# Fitting a minibinder to an Acinetobacter RHS protein

How does a small protein grip a surface that is partly greasy and partly charged? This site, on an RHS repeat-associated core domain protein from Acinetobacter, combines an alanine-rich helix with a loop that offers both hydrophobic side chains and backbone polar groups. Lysine and arginine lie among them, so a binder must cover nonpolar surface without leaving buried polar groups unpartnered.

Target sequence, possibly one domain of the protein: MLGGSNIYQYAPNPIEWIDPYGLQATKNTCKVSFGHKITRYVSKAEALAIKANNGLVPIIRSNGKPSAKAIWVNDGSDFNPGKEKTRVVITVTEKGRAILNKNVVNDEMLSGESTHPDGIMVKTNEPGAKGIGRNVVPEFTKEIENICIQTKDSDGKWK

Starting binder, 63 residues long: SDEEIEEYKEAYKTYENLLKKFLKNMEKALKKGDKVDKWFYEFGKKVLKAIRKAGREFLKENQ

Structure prediction before any mutation:
């Protein structure tokens, strides 16, 4: 893994990437919820765990150790540096949206430790990428209204 | 489809195995008294329970 590499998950508004003739039809389950949508690009295994848990799950490195101290999501971004072909689309309440803007610090100011357990981290060069601190995860999870799993097919379309 | 079902079965197994390794590592750390690892350990146990339940339900629904 990227050495505790933060997996920045970028999500434009999912509707904006949907082809009205094809992708909307294949993603109806992702469009049934109202509310603010964010994404997280993940392995299929983590996506299923997130769905099963009805909430974010620990990031685990291949050696079985924790990978990062914050869980990164895309809130108006589309950052996918690991080129994952699976993502979760998470719909949150207005309160959940507010949590993503509360107690914000810039990750670059944290002197390489990249820990802000009680708040949200952001990065200057990746607008919309937000790191959710571990103590924020439970209260954020309470505001999740829907979790939808999408996979990228061979044509590059999210279904 | 049968291919899609098999992919899901493998994904459930993959995450479960990774999570079991994670919990084993946390048990070693708990033996040393690390309170931070205890928080991750409890979180991981909750998730393991959830994914096992979901995986079994998936198998029942897809024979």
């Amino acid at each position: 893994m990227l050495g505790g590499s933060n997996i920045y998950q970028y999500a434009p508004n999912p509707i904006e990437w949907i082809d009205p003739y094809g992708l909307q039809a294949t993603k109806n389950t992702c469009k049934v919820s109202f509310g603010h949508k964010i994404t997280r690009y993940v392995s299929k295994a983590e996506a299923l765990a997130i769905k099963a848990n009805n909430g974010l799950v620990p990031i685990i490195r291949s050696n079985g150790k924790p990978s990062a101290k914050a869980i990164w999501v895309n809130d108006g971004s589309d950052f996918n540096p690991g080129k994952e072909k699976t993502r979760v689309v998470i719909t949150v309440t207005e309160k959940g949206r507010a949590i993503l803007n509360k107690n914000v610090v810039n990750d670059e100011m944290l002197s390489g430790e990249s820990t802000h357990p009680d708040g949200i981290m952001v990065k200057t060069n990746e607008p919309g990428a937000k790191g959710i601190g571990r103590n924020v995860v439970p209260e954020f999870t309470k505001e999740i209204e829907n979790i939808c799993i999408q996979t990228k097919d061979s044509d590059g379309k999210w279904k | 489809s049968d291919e899609e079902i098999e992919e899901y079965k493998e994904a459930y197994k993959t995450y479960e195995n990774l999570l079991k390794k994670f919990l084993k590592n946390m048990e070693k750390a708990l033996k040393k008294g690390d309170k931070v690892d205890k928080w991750f350990y409890e979180f991981g146990k909750k998730v393991l329970k959830a994914i096992r339940k979901a995986g079994r339900e998936f198998l029942k629904e897809n024979q």

Every structure and effect here is computed by a model, and none is measured. Each mutant is built on, and compared with, the best design so far, called the template. Substitutions are always in the binder, which meets the target with two helices.

## 1. F40L and A54L

On helix 2, F40 grazes target R134 and A54 grazes target A52. What does leucine do at both positions?

Prediction: The mutant ranks worse. L54 rests against target A52, while L40 only skims target P58, P66 and S67. Either substitution could be responsible, and the template stays.

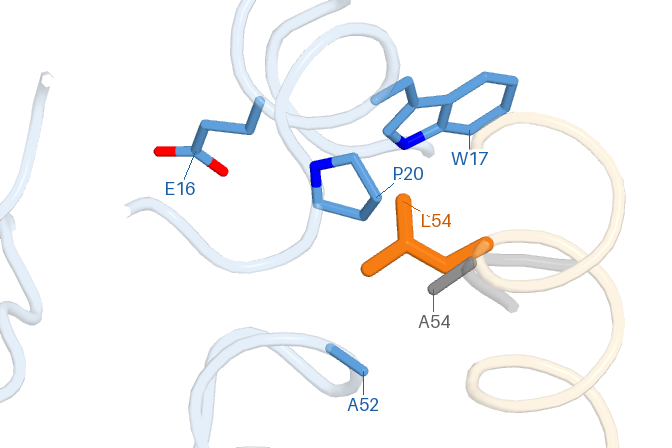
A54L near target W17, P20 and A52, with the old binder laid onto the new pose (old side chain gray, new orange, target residues blue). Here and below, any dashes link polar atoms that lie close in one sampled model; the text counts only contacts that most of the models share.

## 2. K46F

K46, also on helix 2, makes glancing contact with target N53. How does an aromatic ring compare?

Prediction: The effect is negative. F46 hardly reaches target N53 either. It probably adds poorly buried hydrophobic surface while giving up lysine's ability to donate hydrogen bonds.

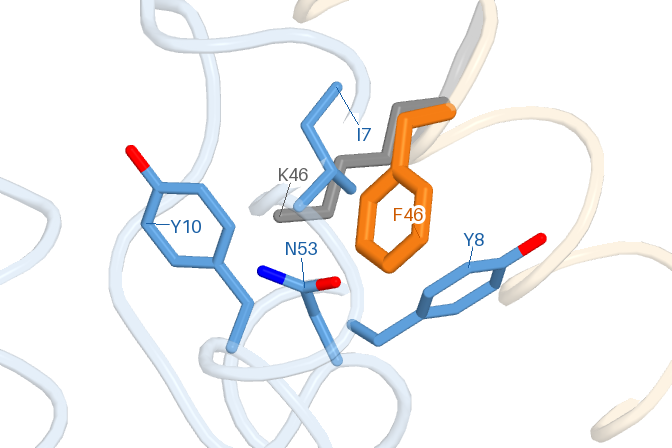
K46F near target I7, Y8, Y10 and N53, with the old binder laid onto the new pose.

## 3. L19W and V47Q

L19 on helix 1 lies against target I60, and V47 on helix 2 against target V57. What happens with tryptophan and glutamine in their places?

Prediction: The pair comes out behind. W19 still meets target I60, and Q47 trades its contact with V57 for a hydrogen bond to the target's A49 backbone. Binder Y15 loses its hydrogen bond to the target's P58 backbone. Added bulk or added polarity may disturb this hydrophobic patch.

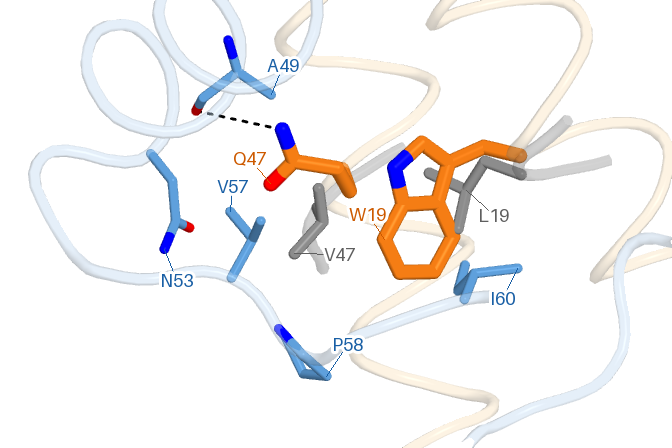
V47Q and L19W with target A49, N53, V57, P58 and I60.

## 4. L18Q and L19W

L18 touches target I60 and S62, and its neighbor L19 shares I60. What if they become glutamine and tryptophan?

Prediction: This mutant ranks far worse. The model cannot place it reliably on the target, so there are no new contacts to interpret. Changing both leucines plausibly spoils the fit around target I60.

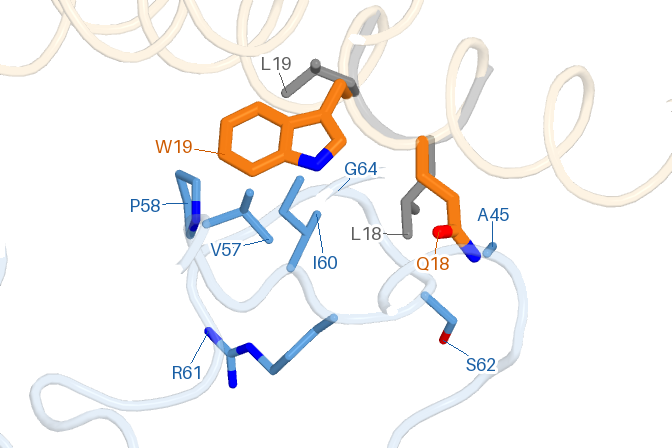
L19W and L18Q near target P58, I60 and S62, with the mutant laid onto the earlier design's pose.

## 5. L18Q

What does glutamine do alone, replacing the leucine that touches target I60 and S62?

Prediction: L18Q is computed to be unfavorable. Q18 keeps target I60 but leaves S62, and binder K21 slips off target G64. An amide is probably a poorer partner for isoleucine than leucine is. The setback is smaller than in mutant 4, suggesting that L19W adds to the damage there.

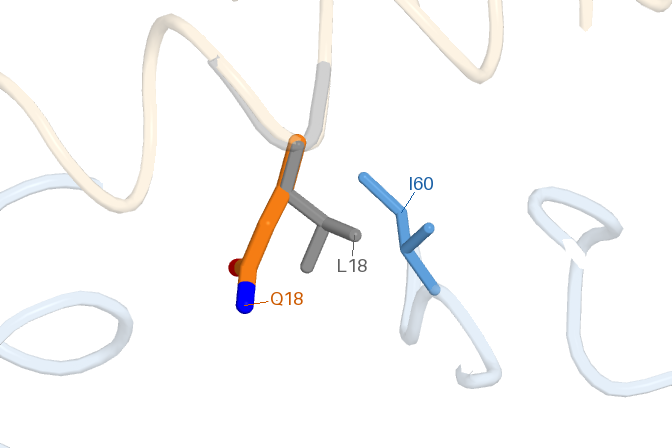
L18Q beside target I60, with the old binder laid onto the new pose.

## 6. K21L and F43E

K21 lies along target loop residues N63 and G64, while F43 covers target V57 and P58. How does the binder fare with leucine at the first position and glutamate at the second?

Prediction: The pair is predicted to stabilize the complex, and this mutant becomes the template. L21 keeps target G64. E43 stays against target P58 and hydrogen-bonds to target N53, while binder W39 reaches target V137 and F40 settles against target R134. The polar partner for N53 may help, though neither substitution is isolated.

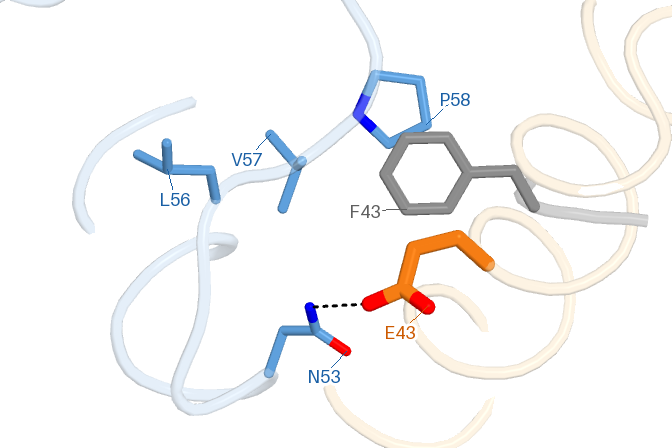
F43E with target N53, L56, V57 and P58.

## 7. Y12T and L21M

Y12 on helix 1 leans on target L48, and L21 on target G64. What follows from a short threonine and a flexible methionine?

Prediction: The mutant ranks worse. T12 still touches target L48 and M21 spans target N63 and G64, but the pose shifts. Binder Y8, L18 and A50 lose target K44, I60 and A52, respectively. The tyrosine ring may help seat the helix, although methionine could also contribute to the shift.

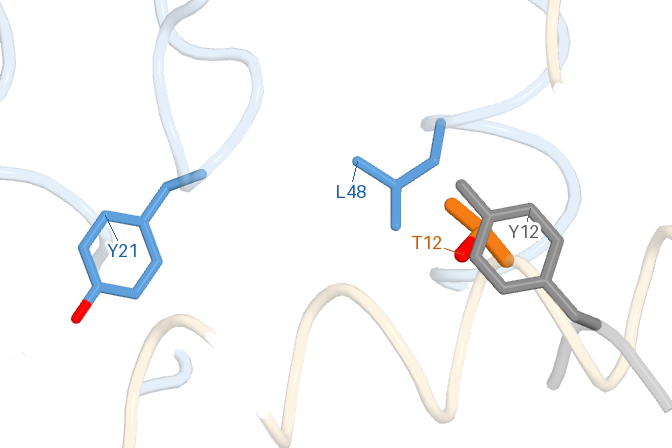
Y12T with target Y21 and L48.

## 8. N25H

N25 on helix 1 starts out hydrogen-bonded to the backbone of target G64. How does histidine compare?

Prediction: N25H comes out ahead and joins the template. H25 lies across target G64, K65 and P66, and binder W39 picks up target T141. The flat, polar ring probably covers more of this loop than asparagine can.

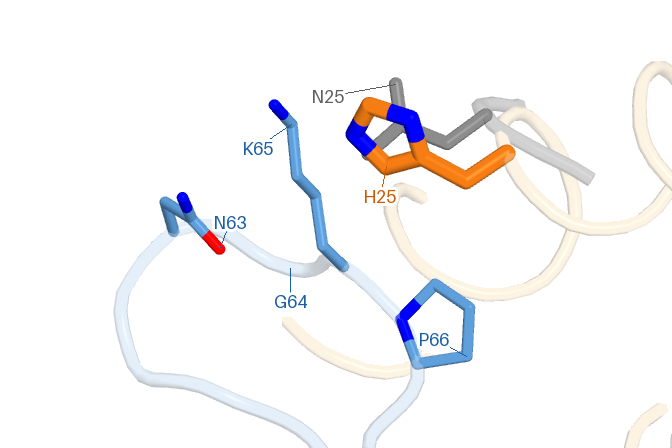
N25H with target N63, G64, K65 and P66.

## 9. Y15I

Y15 on helix 1 spreads over target A45, E46 and A49. What is the effect of a compact, branched isoleucine?

Prediction: Y15I is predicted to destabilize the complex. I15 keeps both target alanines but no longer reaches E46. Small alanines leave a shallow surface, which a broad ring likely fills better.

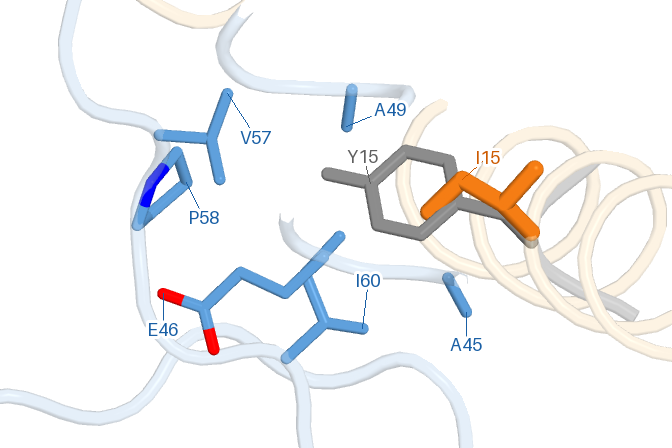
Y15I with target A45, E46, A49, V57, P58 and I60.

## 10. E4K and L21V

E4, near the binder's N-terminus, has no lasting contact with the target, and L21 touches target G64. What do a charge reversal and a shorter side chain bring?

Prediction: The ranking is essentially unchanged, so the template stays. K4 reaches target L23 and V21 keeps target G64, while binder L18 loses target S62. Gains and losses may cancel, or these contacts may matter little.

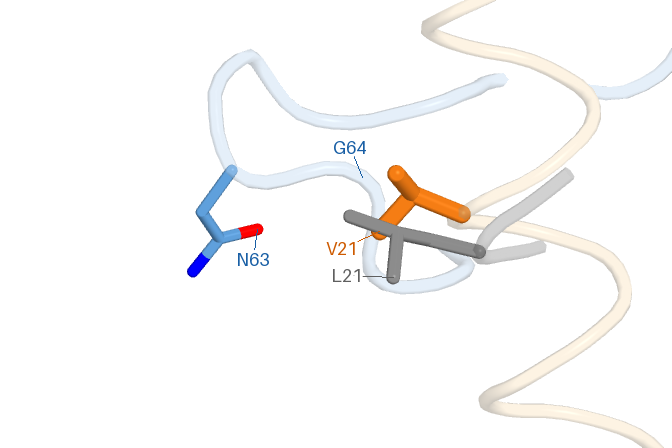
L21V with target N63 and G64.

## 11. F40D and E43S

In the template, F40 contacts target P58, R134 and V137, and E43 hydrogen-bonds to target N53. How do the smaller aspartate and serine fare?

Prediction: The mutant ranks far better and becomes the template. D40 forms a salt bridge with target R134, and S43 sits against target P58. Binder W39 gains target L56 and V57, while H25 leaves target P66 and hydrogen-bonds to the target's N63 backbone. Pairing the arginine's charge and making room for tryptophan are both plausible reasons, but the credit cannot be divided between the substitutions.

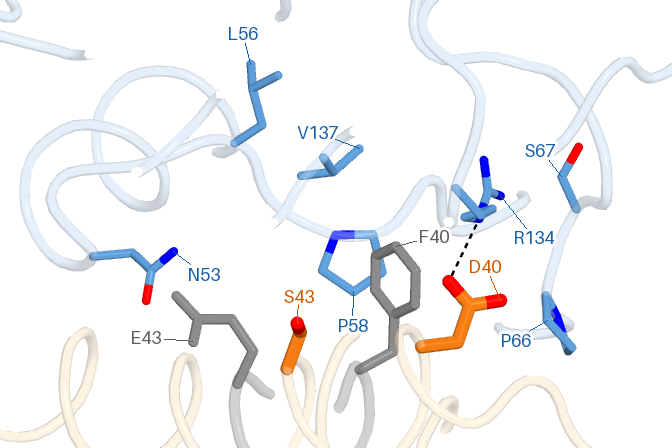
F40D and E43S with target N53, L56, P58, R134 and V137.

## 12. F22M and H25N

F22 nestles among target P58, I60 and P66. H25 touches target G64 and K65 and bonds to the N63 backbone. What happens with methionine and a return to asparagine?

Prediction: The effect is about neutral, and neither substitution is kept. M22 retains phenylalanine's partners, while N25 only brushes target N63 and G64. Binder Y15 gains target V57 and regains its hydrogen bond to the target's P58 backbone, perhaps offsetting the loss of histidine.

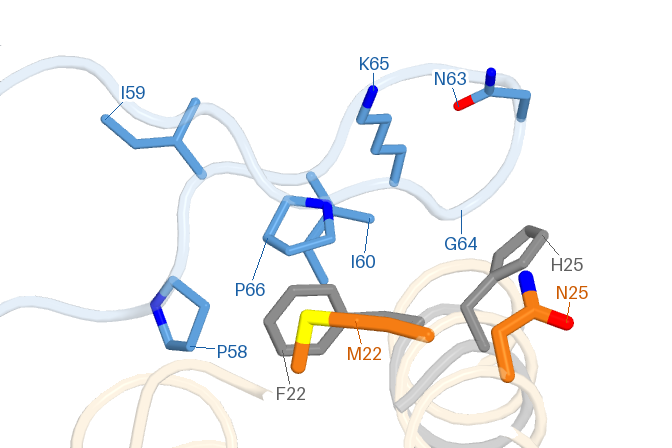
F22M and H25N with target P58, I60, N63, G64, K65 and P66.

## 13. A54L

A54 makes only light contact with target A52. What does leucine do here as a lone substitution in the current template?

Prediction: A54L is computed to be strongly unfavorable. L54 presses against target Y21 and A52, so added contact is no guarantee of a better fit. Space may be too tight for leucine, which could also explain mutant 1.

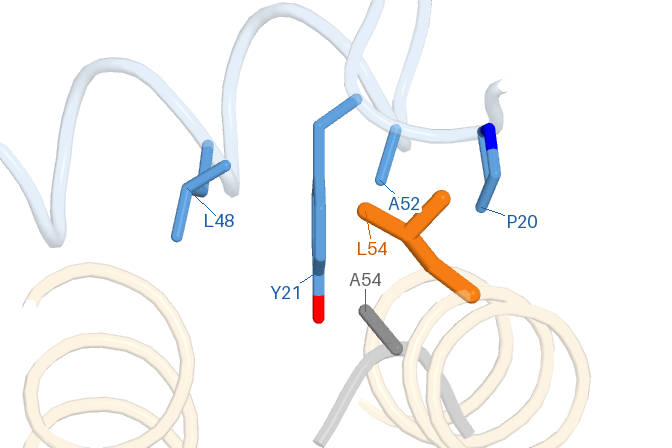
A54L with target P20, Y21, L48 and A52.

## 14. I51H

I51 on helix 2 rests on target L48 and A49. How does a polar ring fare in its place?

Prediction: The mutant comes out behind. H51 makes only faint contact with target Y21, L48, A49 and A52, and binder Y12 loses target L48. Histidine appears to match this nonpolar surface less well than isoleucine.

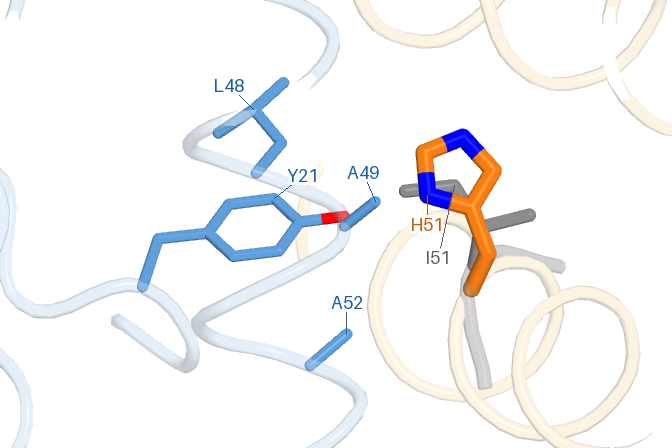
I51H with target Y21, L48, A49 and A52.

## 15. E7D and L21K

E7 forms a salt bridge with target K44, and L21 touches target G64. What comes of shortening the acid and restoring the original lysine?

Prediction: The mutant draws level with the template, which stays. D7 preserves the salt bridge, while K21 just skims target N63 and G64. Either acid seems able to reach the target's lysine, and leucine looks dispensable at binder position 21.

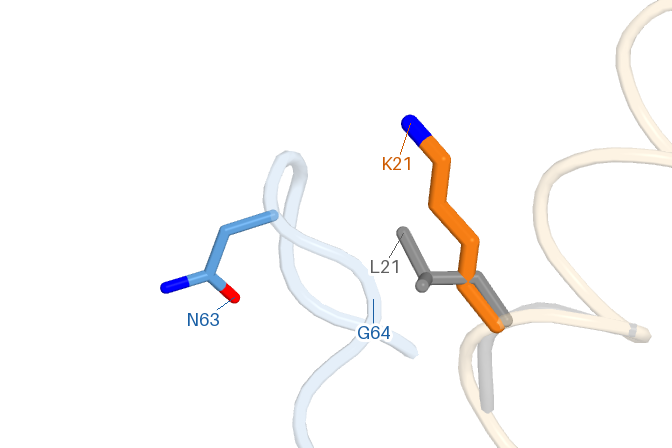
L21K with target N63 and G64.

## 16. D40P and A54D

D40 pairs with target R134, and A54 grazes target A52. What if proline takes the first position and aspartate the second?

Prediction: The effect is strongly negative. P40 touches target P58, and binder D37 takes over the salt bridge. D54 lies against target A52 and hydrogen-bonds to target Y21. However, binder W39 loses target R134, and binder K46 loses its hydrogen bonds to target N53. Proline may distort helix 2, and aspartate may crowd position 54; either could account for the drop.

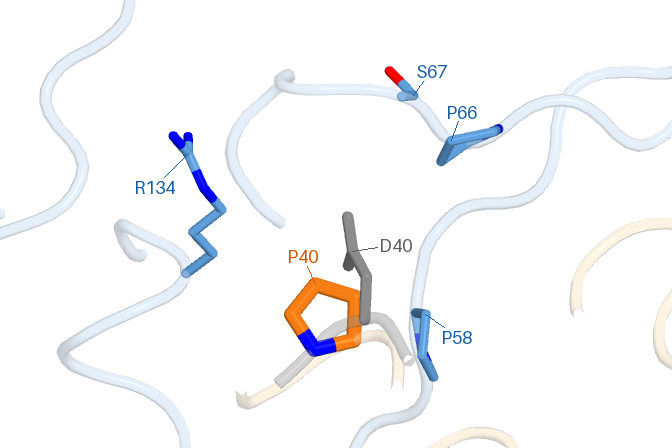
D40P with target P58, P66, S67 and R134.

## 17. L21I

L21 rests on target G64. Does moving the side chain's branch point matter?

Prediction: L21I makes no appreciable difference and is not kept. I21 still touches target G64, although binder H25 loses its hydrogen bond to the target's N63 backbone. Glycine has no side chain to interlock with, which may explain the tolerance.

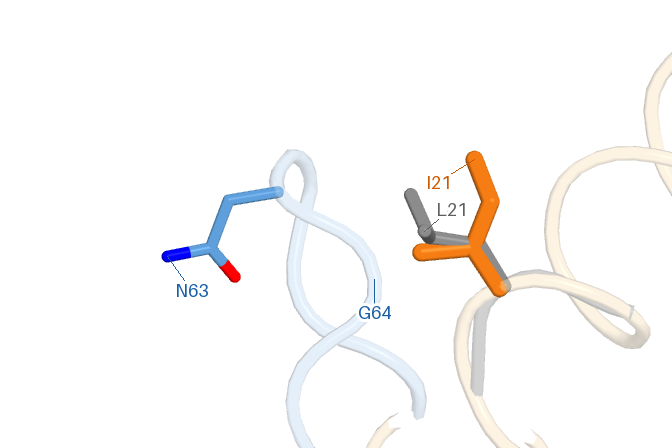
L21I with target N63 and G64.

## The final design

Mutant 11 is the best design overall, differing from the start by K21L, N25H, F40D and F43S. It ranks far better than the starting binder, and its interface is predicted with confidence.

Final sequence: SDEEIEEYKEAYKTYENLLKLFLKHMEKALKKGDKVDKWDYESGKKVLKAIRKAGREFLKENQ

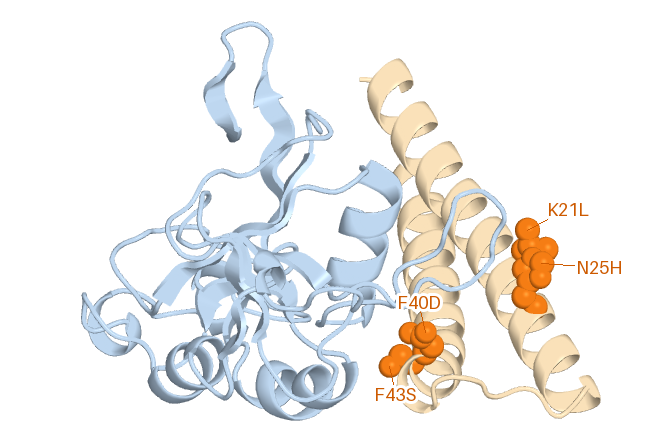
The whole final complex, with the target in pale blue, the binder in pale orange and the side chains that differ from the start as orange spheres.

## What this target wants

The predictions favor a hydrophobic center. Binder Y12, Y15 and I51 cover the target helix around A45, L48 and A49, while L18, L19 and F22 gather around target I60. V47 meets target V57. W39, never substituted here, spans target L56, V57, P58, I71, R134, V137 and P138.

Around that center, they favor polar partners: an acid at binder position 7 for target K44, lysine at 46 for target N53, and aspartate at 40 for target R134, combined with a small serine at 43. Histidine at 25 suits the target loop around G64, though asparagine keeps pace when paired with M22. Position 21 appears permissive.

The predictions argue against enlarging A54, putting polar residues at 18 or 51, replacing the ring at 15 with isoleucine, or placing phenylalanine at 46. Tryptophan at 19, glutamine at 47, threonine at 12 and proline at 40 also look risky, although each appears only alongside another substitution.